# Antibody side chains at the surface of ribosomal protein L29

The target, 50S ribosomal protein L29 from Bacillaceae: MIYYLFNEKERVQLEDLLCHELIEVRALLDKAEIVGRSDMSKFRALKEKRELLLCLFYKISNNKEERLDL

The starting antibody Fv: VH: EVQLVQSGAEVKKPGASVKVSCKASGYTLTSNDIHWVRQAPGQGLEWIGGILYEVGFLKYRRKFQGRVTMTADTSTSTVYMELSSLRSEDTAVYYCTREYVTPEIRKLDYWGQGTLVTVSS VL: DVQVTQSPSSLSASVGDRVTITCRSSQSLDGLPGPPGLSWYLHKPGKAPQLLIYGASSRASGVPDRFSGSGSGTDFTLTISSLQPEDFATYYCLQDYPTSKTFGQGTKVEIK

Here is the predicted structure of the unmutated complex.
Amino acid sequence: MIYYLFNEKERVQLEDLLCHELIEVRALLDKAEIVGRSDMSKFRALKEKRELLLCLFYKISNNKEERLDL
Amino acid sequence: EVQLVQSGAEVKKPGASVKVSCKASGYTLTSNDIHWVRQAPGQGLEWIGGILYEVGFLKYRRKFQGRVTMTADTSTSTVYMELSSLRSEDTAVYYCTREYVTPEIRKLDYWGQGTLVTVSS
Amino acid sequence: DVQVTQSPSSLSASVGDRVTITCRSSQSLDGLPGPPGLSWYLHKPGKAPQLLIYGASSRASGVPDRFSGSGSGTDFTLTISSLQPEDFATYYCLQDYPTSKTFGQGTKVEIK
């Protein structure tokens, strides 16, 4: 296990970048859903990428009360 | 037609809490982020925080961290903002607003009518 | 913390005048892919804010052609080419990032 220290500016920048990537992946998934899932391998890869990005987003966010209980 | 309809005006004493509701219609609540913005008398607009549905995450401006809670009830298409430990400086009109987001667009395109919260002794 | 400063704080103008409002951020708003994270809002007392411009230069639906936005990096401008009676209001720029938003302090446009 490797630990890195980020200052508040770095943490905020990483949050914004991760959120932007999640927006991009959502757009790609929405496009795939509209057209239909003709390539299950690509669709599955996008879903896996989304889960990894969410995991990273939650790791970089240090505030548990900021998470929705959906 | 997208609409955001907020609860009515509130009068509170210092130290109390207020909970403002914002009922969304004309779209699926969880398809867009929702933010809260306020304006105190004689002051500019101030972002309080928001519900980021894409990530399932709440984000609060640091100034409000520890005093604000934002929740949603998807069954009634209603979001709530609760502000605790009220001070006179919290007297303001509070707005909910919807964010439309794509990779190329970020905009606060629909706004509630505003809710006046008055904090006085 | 991104700071966003508008100039001027207020101005007086007549119907038909060209009005220019500037917005300066403490750091570049070009840090994410896509258009700059800068938008402009109009606000009148007793009304909800109204979106005018997003992505620095894109006009929102229903916003008249007389409103235009420009700029990149740290310096942004809202221009009203020919001021109309309904344009007397307070204008706000917004640093509009996914996880944080900061309004400028506002520019009040008053009738001369």
């Amino acid at each position: 296990m490797i630990y890195y220290l980020f200052n508040e500016k770095e943490r905020v920048q990483l949050e914004d970048l991760l959120c932007h990537e999640l927006i991009e992946v959502r757009a790609l998934l929405d496009k795939a859903e509209i057209v239909g899932r003709s390539d299950m391998s690509k669709f599955r890869a996008l879903k896996e990428k989304r889960e990894l990005l969410l995991c990273l987003f939650y790791k970089i966010s240090n505030n548990k009360e900021e998470r929705l209980d959906l | 037609e997208v609409q955001l309809v907020q609860s009515g005006a509130e009068v509170k004493k210092p130290g109390a809490s207020v909970k403002v509701s914002c009922k969304a219609s004309g779209y699926t609540l969880t398809s867009n982020d929702i933010h809260w913005v306020r304006q105190a008398p004689g002051q500019g607009l101030e972002w309080i925080g928001g519900i980021l549905y894409e990530v399932g995450f709440l984000k609060y401006r640091r100034k409000f961290q520890g005093r604000v809670t934002m929740t949603a009830d998807t069954s009634t298409s209603t979001v709530y903002m609760e502000l605790s430990s009220l001070r006179s400086e919290d007297t303001a009109v509070y707005y909910c607003t919807r964010e439309y987001v794509t990779p190329e667009i970020r905009k606060l395109d629909y706004w509630g009518q505003g809710t006046l919260v008055t904090v006085s002794s | 913390d991104v700071q966003v400063t508008q100039s001027p704080s207020s101005l007086s103008a007549s119907v038909g005048d060209r009005v220019t409002i500037t917005c300066r951020s403490s750091q570049s708003l070009d840090g994410l892919p896509g258009p700059p994270g800068l938008s402009w809002y109009l606000h009148k007392p007793g009304k909800a804010p109204q979106l005018l411009i997003y992505g620095a230069s894109s006009r929102a639906s229903g916003v008249p052609d007389r409103f235009s936005g420009s700029g990149s990096g740290t310096d942004f401008t809202l221009t009203i080419s020919s001021l109309q009676p309904e344009d007397f209001a307070t204008y706000y720029c917004l640093q509009d990032y996914p996880t944080s938003k900061t309004f400028g302090q506002g520019t009040k446009v008053e009738i001369k």

The site spanned a helical face, including D16, C19, I23 and R26, a hydrophobic patch around L54, F57 and Y58, and a C-terminal loop carrying E66, L68 and L70. CDR-H2 lay against the patch and paired with the loop's backbone, while CDR-H3 and the light chain covered the helical face.

Binder residues carry H: or L: for the heavy or light chain, target residues have no prefix, and numbering is sequential along each chain. All structures and outcomes came from computation, and none was confirmed by experiment.

## CDR-H2 and the edges of the site

Introducing H:Y53->V and H:F57->W was predicted to weaken binding greatly. H:Y53 had rested on L68 and L70, and H:F57 on the target's F57, S61, E66 and R67. The mutant could not be placed reliably, so there were no new contacts to explain the loss. The starting design remained the running best.

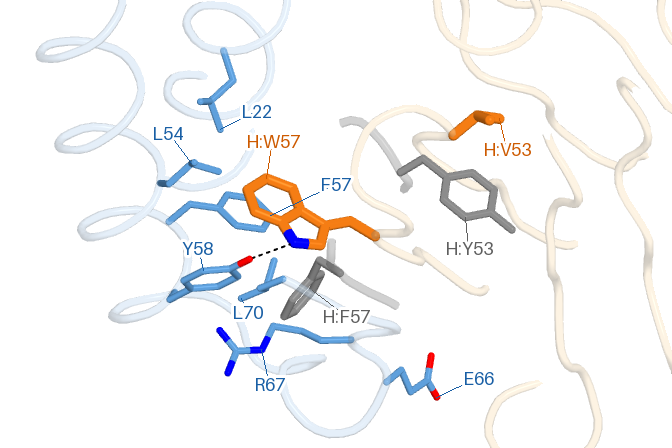
H:Y53->V and H:F57->W are shown near target F57, R67 and L70, with old side chains gray, new ones orange and target residues blue. In every panel, a dashed line is a polar contact in that particular model; the text counts only contacts that most of the models share.

In the model, H:E54->I with H:L58->I appeared to make a better binder. H:E54 had formed salt bridges with R26 and R50, whereas isoleucine packed against I23 and R26 and made a backbone hydrogen bond to R26. H:I58 kept the backbone pairing with E66 and the contact with L68, but left R67. Nonpolar packing may have been worth more than the salt bridges, which compete with water, although neither substitution was tested alone. Both were carried forward.

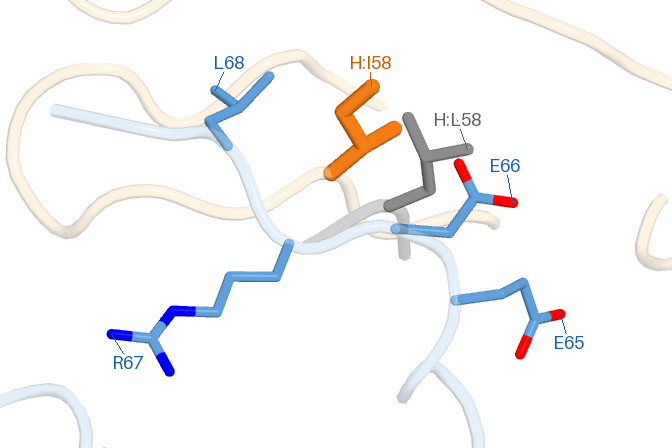
H:L58->I is shown beside target E66, R67 and L68.

H:F57->I together with L:Q27->E made predicted binding stronger. H:I57 kept the contact with target F57 and added Y58. L:Q27 had only grazed K9, while the negatively charged glutamate lay against it and formed a salt bridge. Either change could have supplied the gain, and this mutant became the running best.

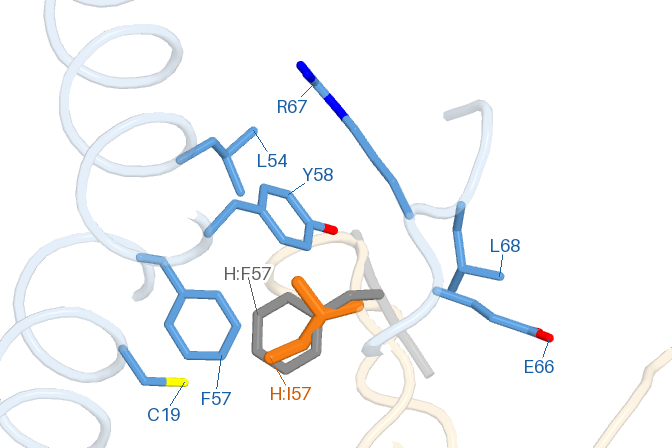
H:F57->I is shown near target L54, F57 and Y58.

## Around L54 and the C-terminal loop

With H:G56->V and L:P98->F in place, the mutant was predicted to bind less well than the running best. Valine preserved glycine's backbone hydrogen bond with L68 and added packing on L54, L68 and L70. L:P98, however, had touched D16, C19 and I23, and phenylalanine reached only D16. The compact proline ring probably fitted this helix better.

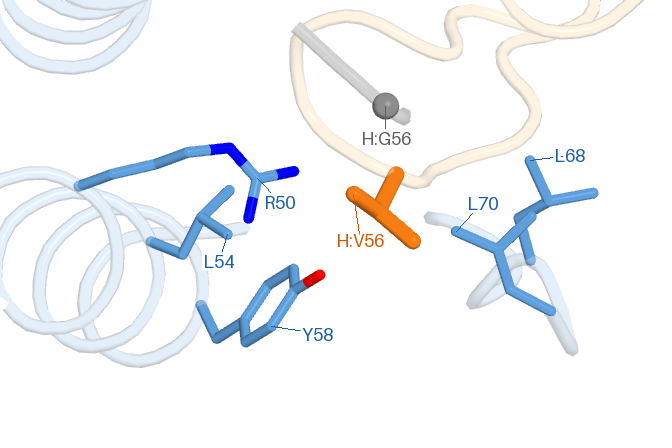
H:G56->V is shown among target L54, Y58, L68 and L70.

The sequence containing H:G56->V and L:E27->Q bound with about the same modelled tightness and was not kept. Valine again met the three leucines, while glutamine gave up the salt bridge to K9. A gain and a loss may have cancelled, or both may have been small. The comparison pointed to L:P98->F as the likelier liability in the previous mutant.

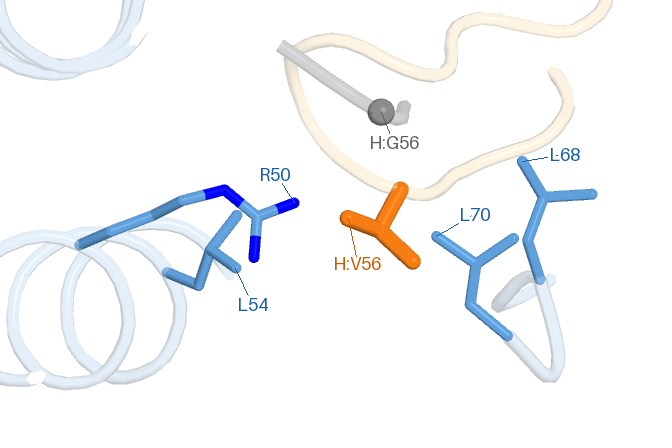
H:G56->V is shown with target R50, L54, L68 and L70.

Applied to the running best, H:I54->W and H:G56->Y were predicted to be detrimental to binding. Tryptophan added C19 and L22 but lost the backbone hydrogen bond to R26. Tyrosine lay on L54 and L70 and hydrogen-bonded to R50. Between them, H:V55 exchanged C19 and I23 for L54. Two large rings may have distorted the loop's fit despite their new contacts.

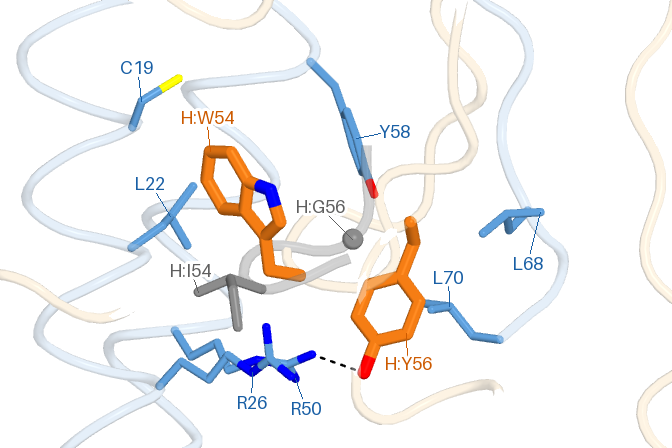
H:I54->W and H:G56->Y are shown near target C19, L22, R26, R50 and L70.

## The helical face from D16 to R26

When H:V101->S and L:P98->F were introduced, computed binding weakened sharply. Valine had packed against I23, which serine scarcely reached. Phenylalanine kept D16 but traded C19 and I23 for V12, and H:V55 also left I23. Uncovering this hydrophobic residue from several sides at once was a plausible cause.

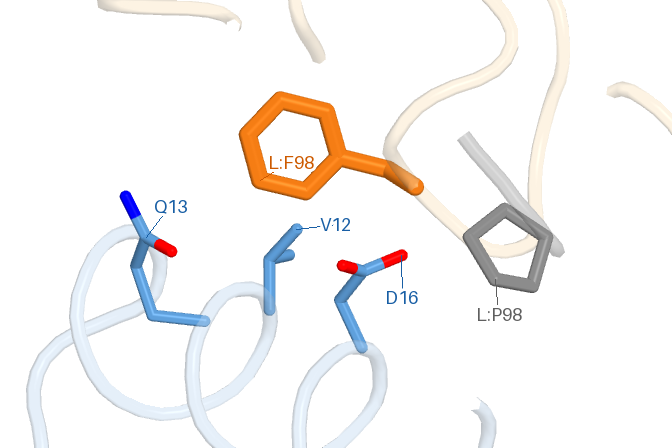
L:P98->F is shown near target V12, Q13 and D16, with the old binder laid onto the new pose.

In the model, H:I51->V with H:V55->K left the binder far worse at binding. H:V51 still touched L68. Lysine at H:55 kept C19 and reached F57, but lost valine's packing on L22 and I23 and its backbone hydrogen bond to R50. Placing a charge among nonpolar residues seemed the likelier problem, since lysine would have to shed water there.

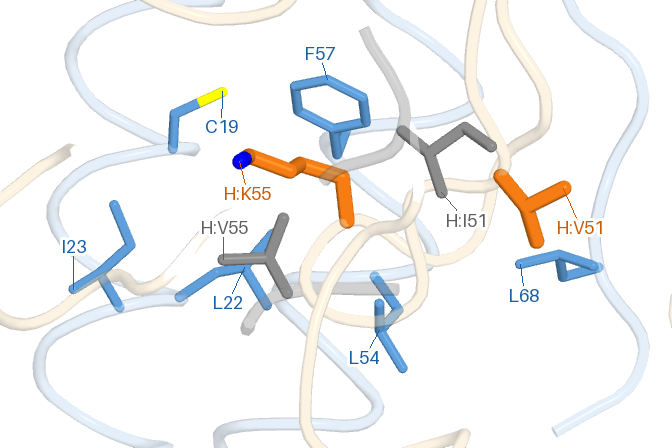
H:I51->V and H:V55->K are shown with target C19, L22, I23, F57 and L68.

H:Y53->F and L:P33->L made predicted binding much weaker. The new residues kept their respective partners, L68 and H20, but the backbone hydrogen bond from H:53 to R26 disappeared. Elsewhere, H:V55 left C19 and I23, and L:T99 lost its backbone hydrogen bond to D16. The modest local changes did not readily explain so large a loss.

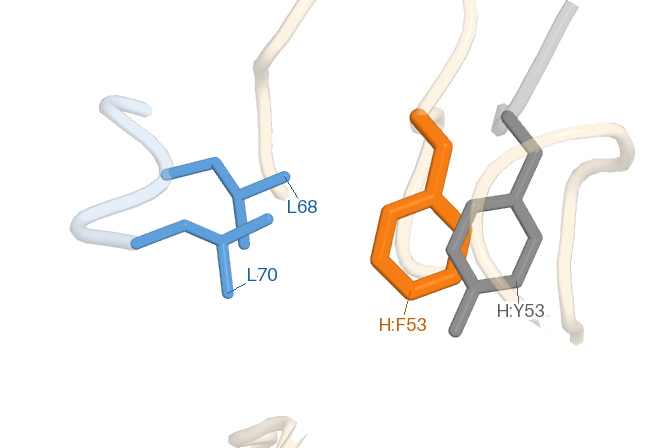
H:Y53->F is shown beside target L68 and L70.

Once H:T102->V and L:E27->R were made, the running best was still expected to be the better binder. Position H:102 only brushed I23 with either side chain. The charge reversal at L:27 replaced the K9 salt bridge with one to D16, while L:P98 lost its packing on D16 and L:T99 its backbone hydrogen bond there. Arginine may have competed with CDR-L3 for this aspartate.

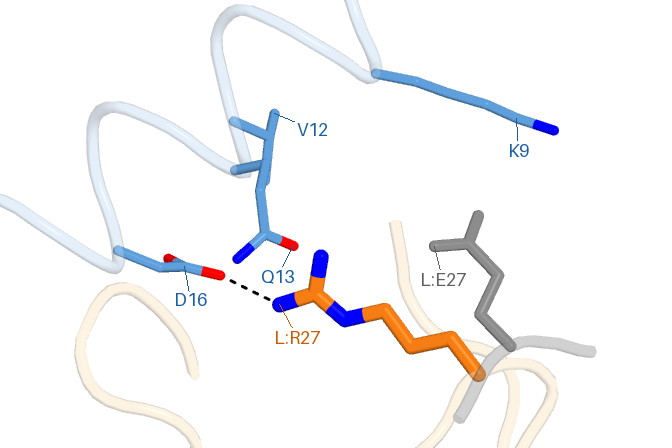
L:E27->R is shown near target K9, V12, Q13 and D16.

The sequence containing L:P98->Y and L:S100->K was predicted to bind more loosely. Like phenylalanine, tyrosine retained D16 but lost C19 and I23. L:S100 had hydrogen-bonded to D16, whereas lysine found no lasting partner despite its complementary charge. Both observations suggested that compact side chains suited this stretch of CDR-L3.

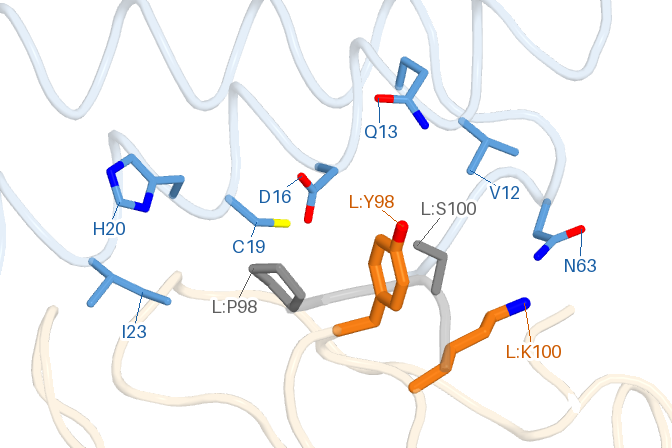
L:P98->Y and L:S100->K are shown with target D16, C19, H20 and I23.

Applied together, H:Y53->H and L:P33->R were detrimental to computed binding. Histidine preserved tyrosine's contacts with R26 and L68, and arginine lay on H20 as proline had. New hydrogen bonds appeared elsewhere, but H:V55 lost C19 and I23, and H:R62 lost its salt bridge with E8. Contacts at the substituted positions left the result unexplained, and the running best stood.

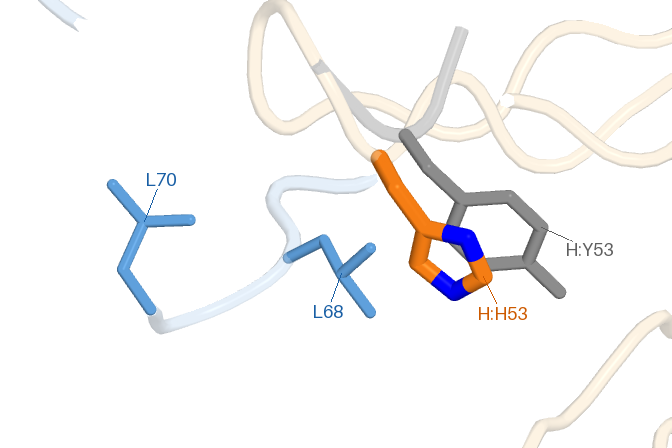
H:Y53->H is shown beside target L68 and L70.

## CDR-H2 between the helices and the loop

Introducing H:G56->I and H:V101->S was predicted to improve binding. Isoleucine kept the backbone pairing with L68 and packed against L68 and L70, where glycine had offered no side chain. Serine this time held on to I23 and added a backbone hydrogen bond to R26. Nearby, H:I54 gained L22, and H:V55 moved from L22 and I23 to L54 and F57. The credit could not be divided, but serine was evidently acceptable in this setting, with L:P98 intact. Both substitutions entered the running best.

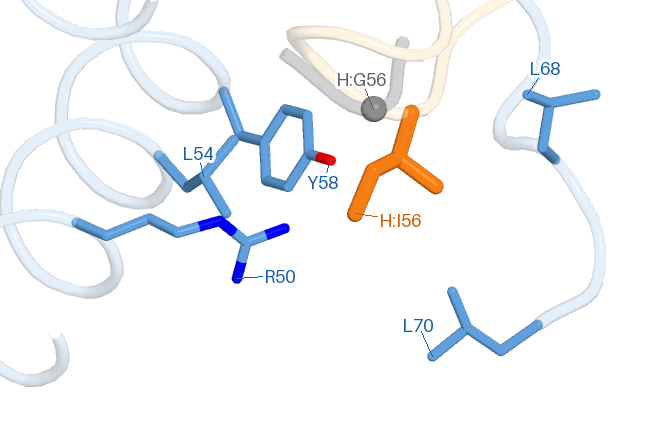
H:G56->I is shown among target L54, Y58, L68 and L70.

In the model, H:I54->V with H:I58->N appeared to make a poorer binder. Valine reached the same residues as isoleucine: L22, I23 and R26. Asparagine maintained the backbone hydrogen bond with E66 but no longer packed on E66 or L68. This suggested that backbone pairing worked best with a nonpolar side chain supporting it.

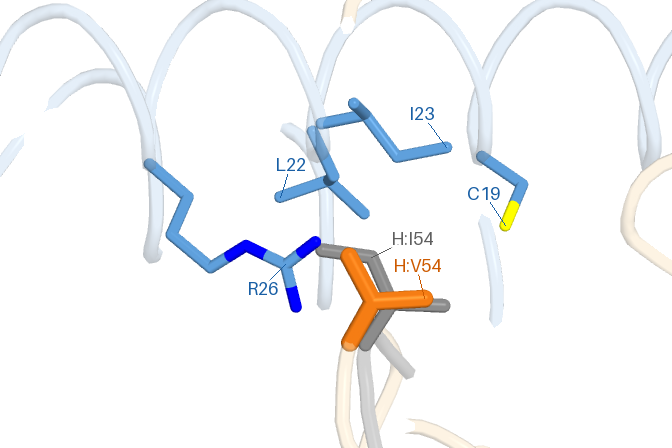
H:I54->V is shown near target L22, I23 and R26.

H:S31->Q and H:K59->R made essentially no difference to predicted binding, and neither was kept. Glutamine retained the backbone hydrogen bond to R26. Arginine preserved the salt bridge with E15 and stayed close to the like-charged R11, but lost contact with E65, which therefore seemed dispensable here.

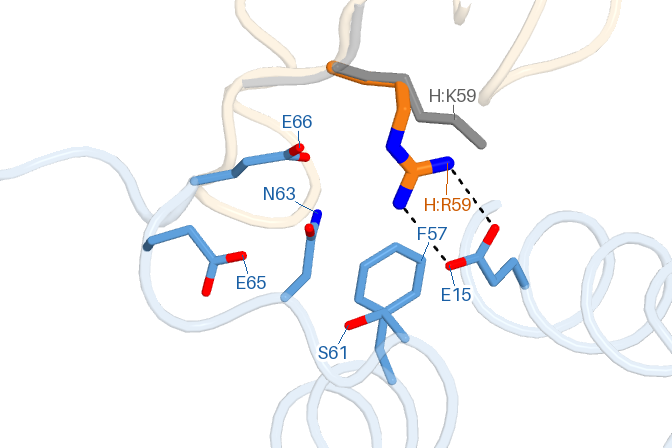
H:K59->R is shown with target E15, E65 and E66.

With H:I56->V and L:Y97->D in place, the mutant roughly matched the running best in modelled binding and did not replace it. Valine kept L68 and L70, adding L54 and a backbone hydrogen bond to Y58. L:Y97 had rested on D16, whereas aspartate, bearing the same charge as that residue, made no stable contact. The substitutions were either both tolerated or offset each other.

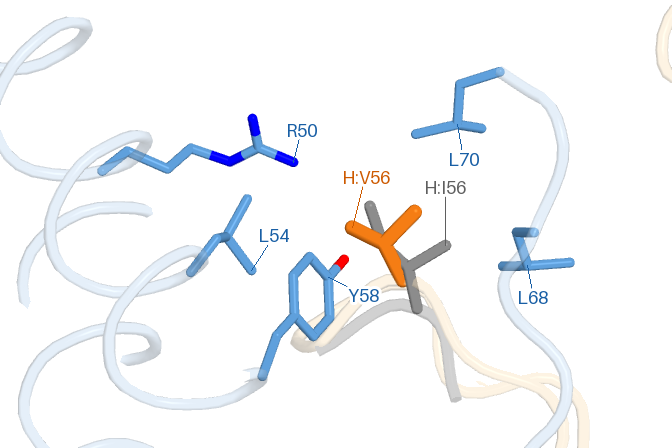
H:I56->V is shown among target L54, Y58, L68 and L70.

## The whole interface

The highest-ranked design of the series: VH: EVQLVQSGAEVKKPGASVKVSCKASGYTLTSNDIHWVRQAPGQGLEWIGGILYIVIIIKYRRKFQGRVTMTADTSTSTVYMELSSLRSEDTAVYYCTREYSTPEIRKLDYWGQGTLVTVSS VL: DVQVTQSPSSLSASVGDRVTITCRSSESLDGLPGPPGLSWYLHKPGKAPQLLIYGASSRASGVPDRFSGSGSGTDFTLTISSLQPEDFATYYCLQDYPTSKTFGQGTKVEIK

It carried H:E54->I, H:G56->I, H:F57->I, H:L58->I, H:V101->S and L:Q27->E. Its predicted binding was far better than that of the start, and its interface was modelled with moderate confidence.

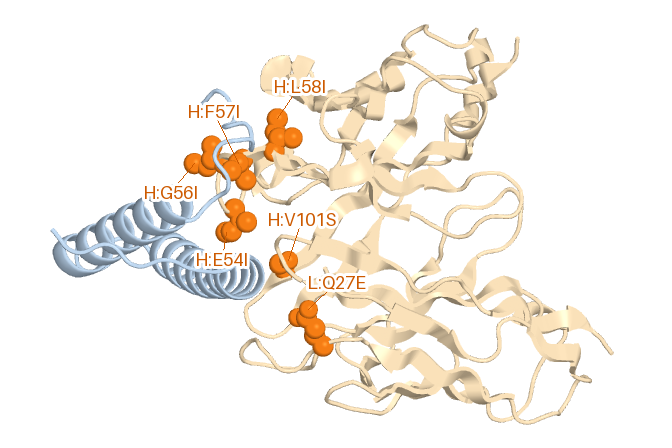
The whole final complex is shown with the target pale blue, the binder pale orange and side chains that differ from the start as orange spheres.

The predictions favored a run of branched aliphatic side chains in CDR-H2. Isoleucine at H:54 covered L22, I23 and R26, and valine at H:55 met C19, L54 and F57. Isoleucine or valine at H:56 lay on L68 and L70, while isoleucines at H:57 and H:58 packed on target F57 and L68, respectively. Backbone hydrogen bonds from H:56 and H:58 held the target's loop.

On the helical face, the predictions favored proline at L:98, small hydroxyl-bearing residues at L:99 and L:100 near D16, and a small residue at H:101 touching I23. They also favored retaining H:Y53 and L:P33. Glutamate at L:27 could pair with K9, although that contact was not evident in the final interface.

The disfavored mutants carried aromatic rings at L:98, large rings at H:54 and H:56 together, lysine at H:55, asparagine at H:58 or arginine at L:27. Because every mutant combined two substitutions, each of these preferences remained an inference.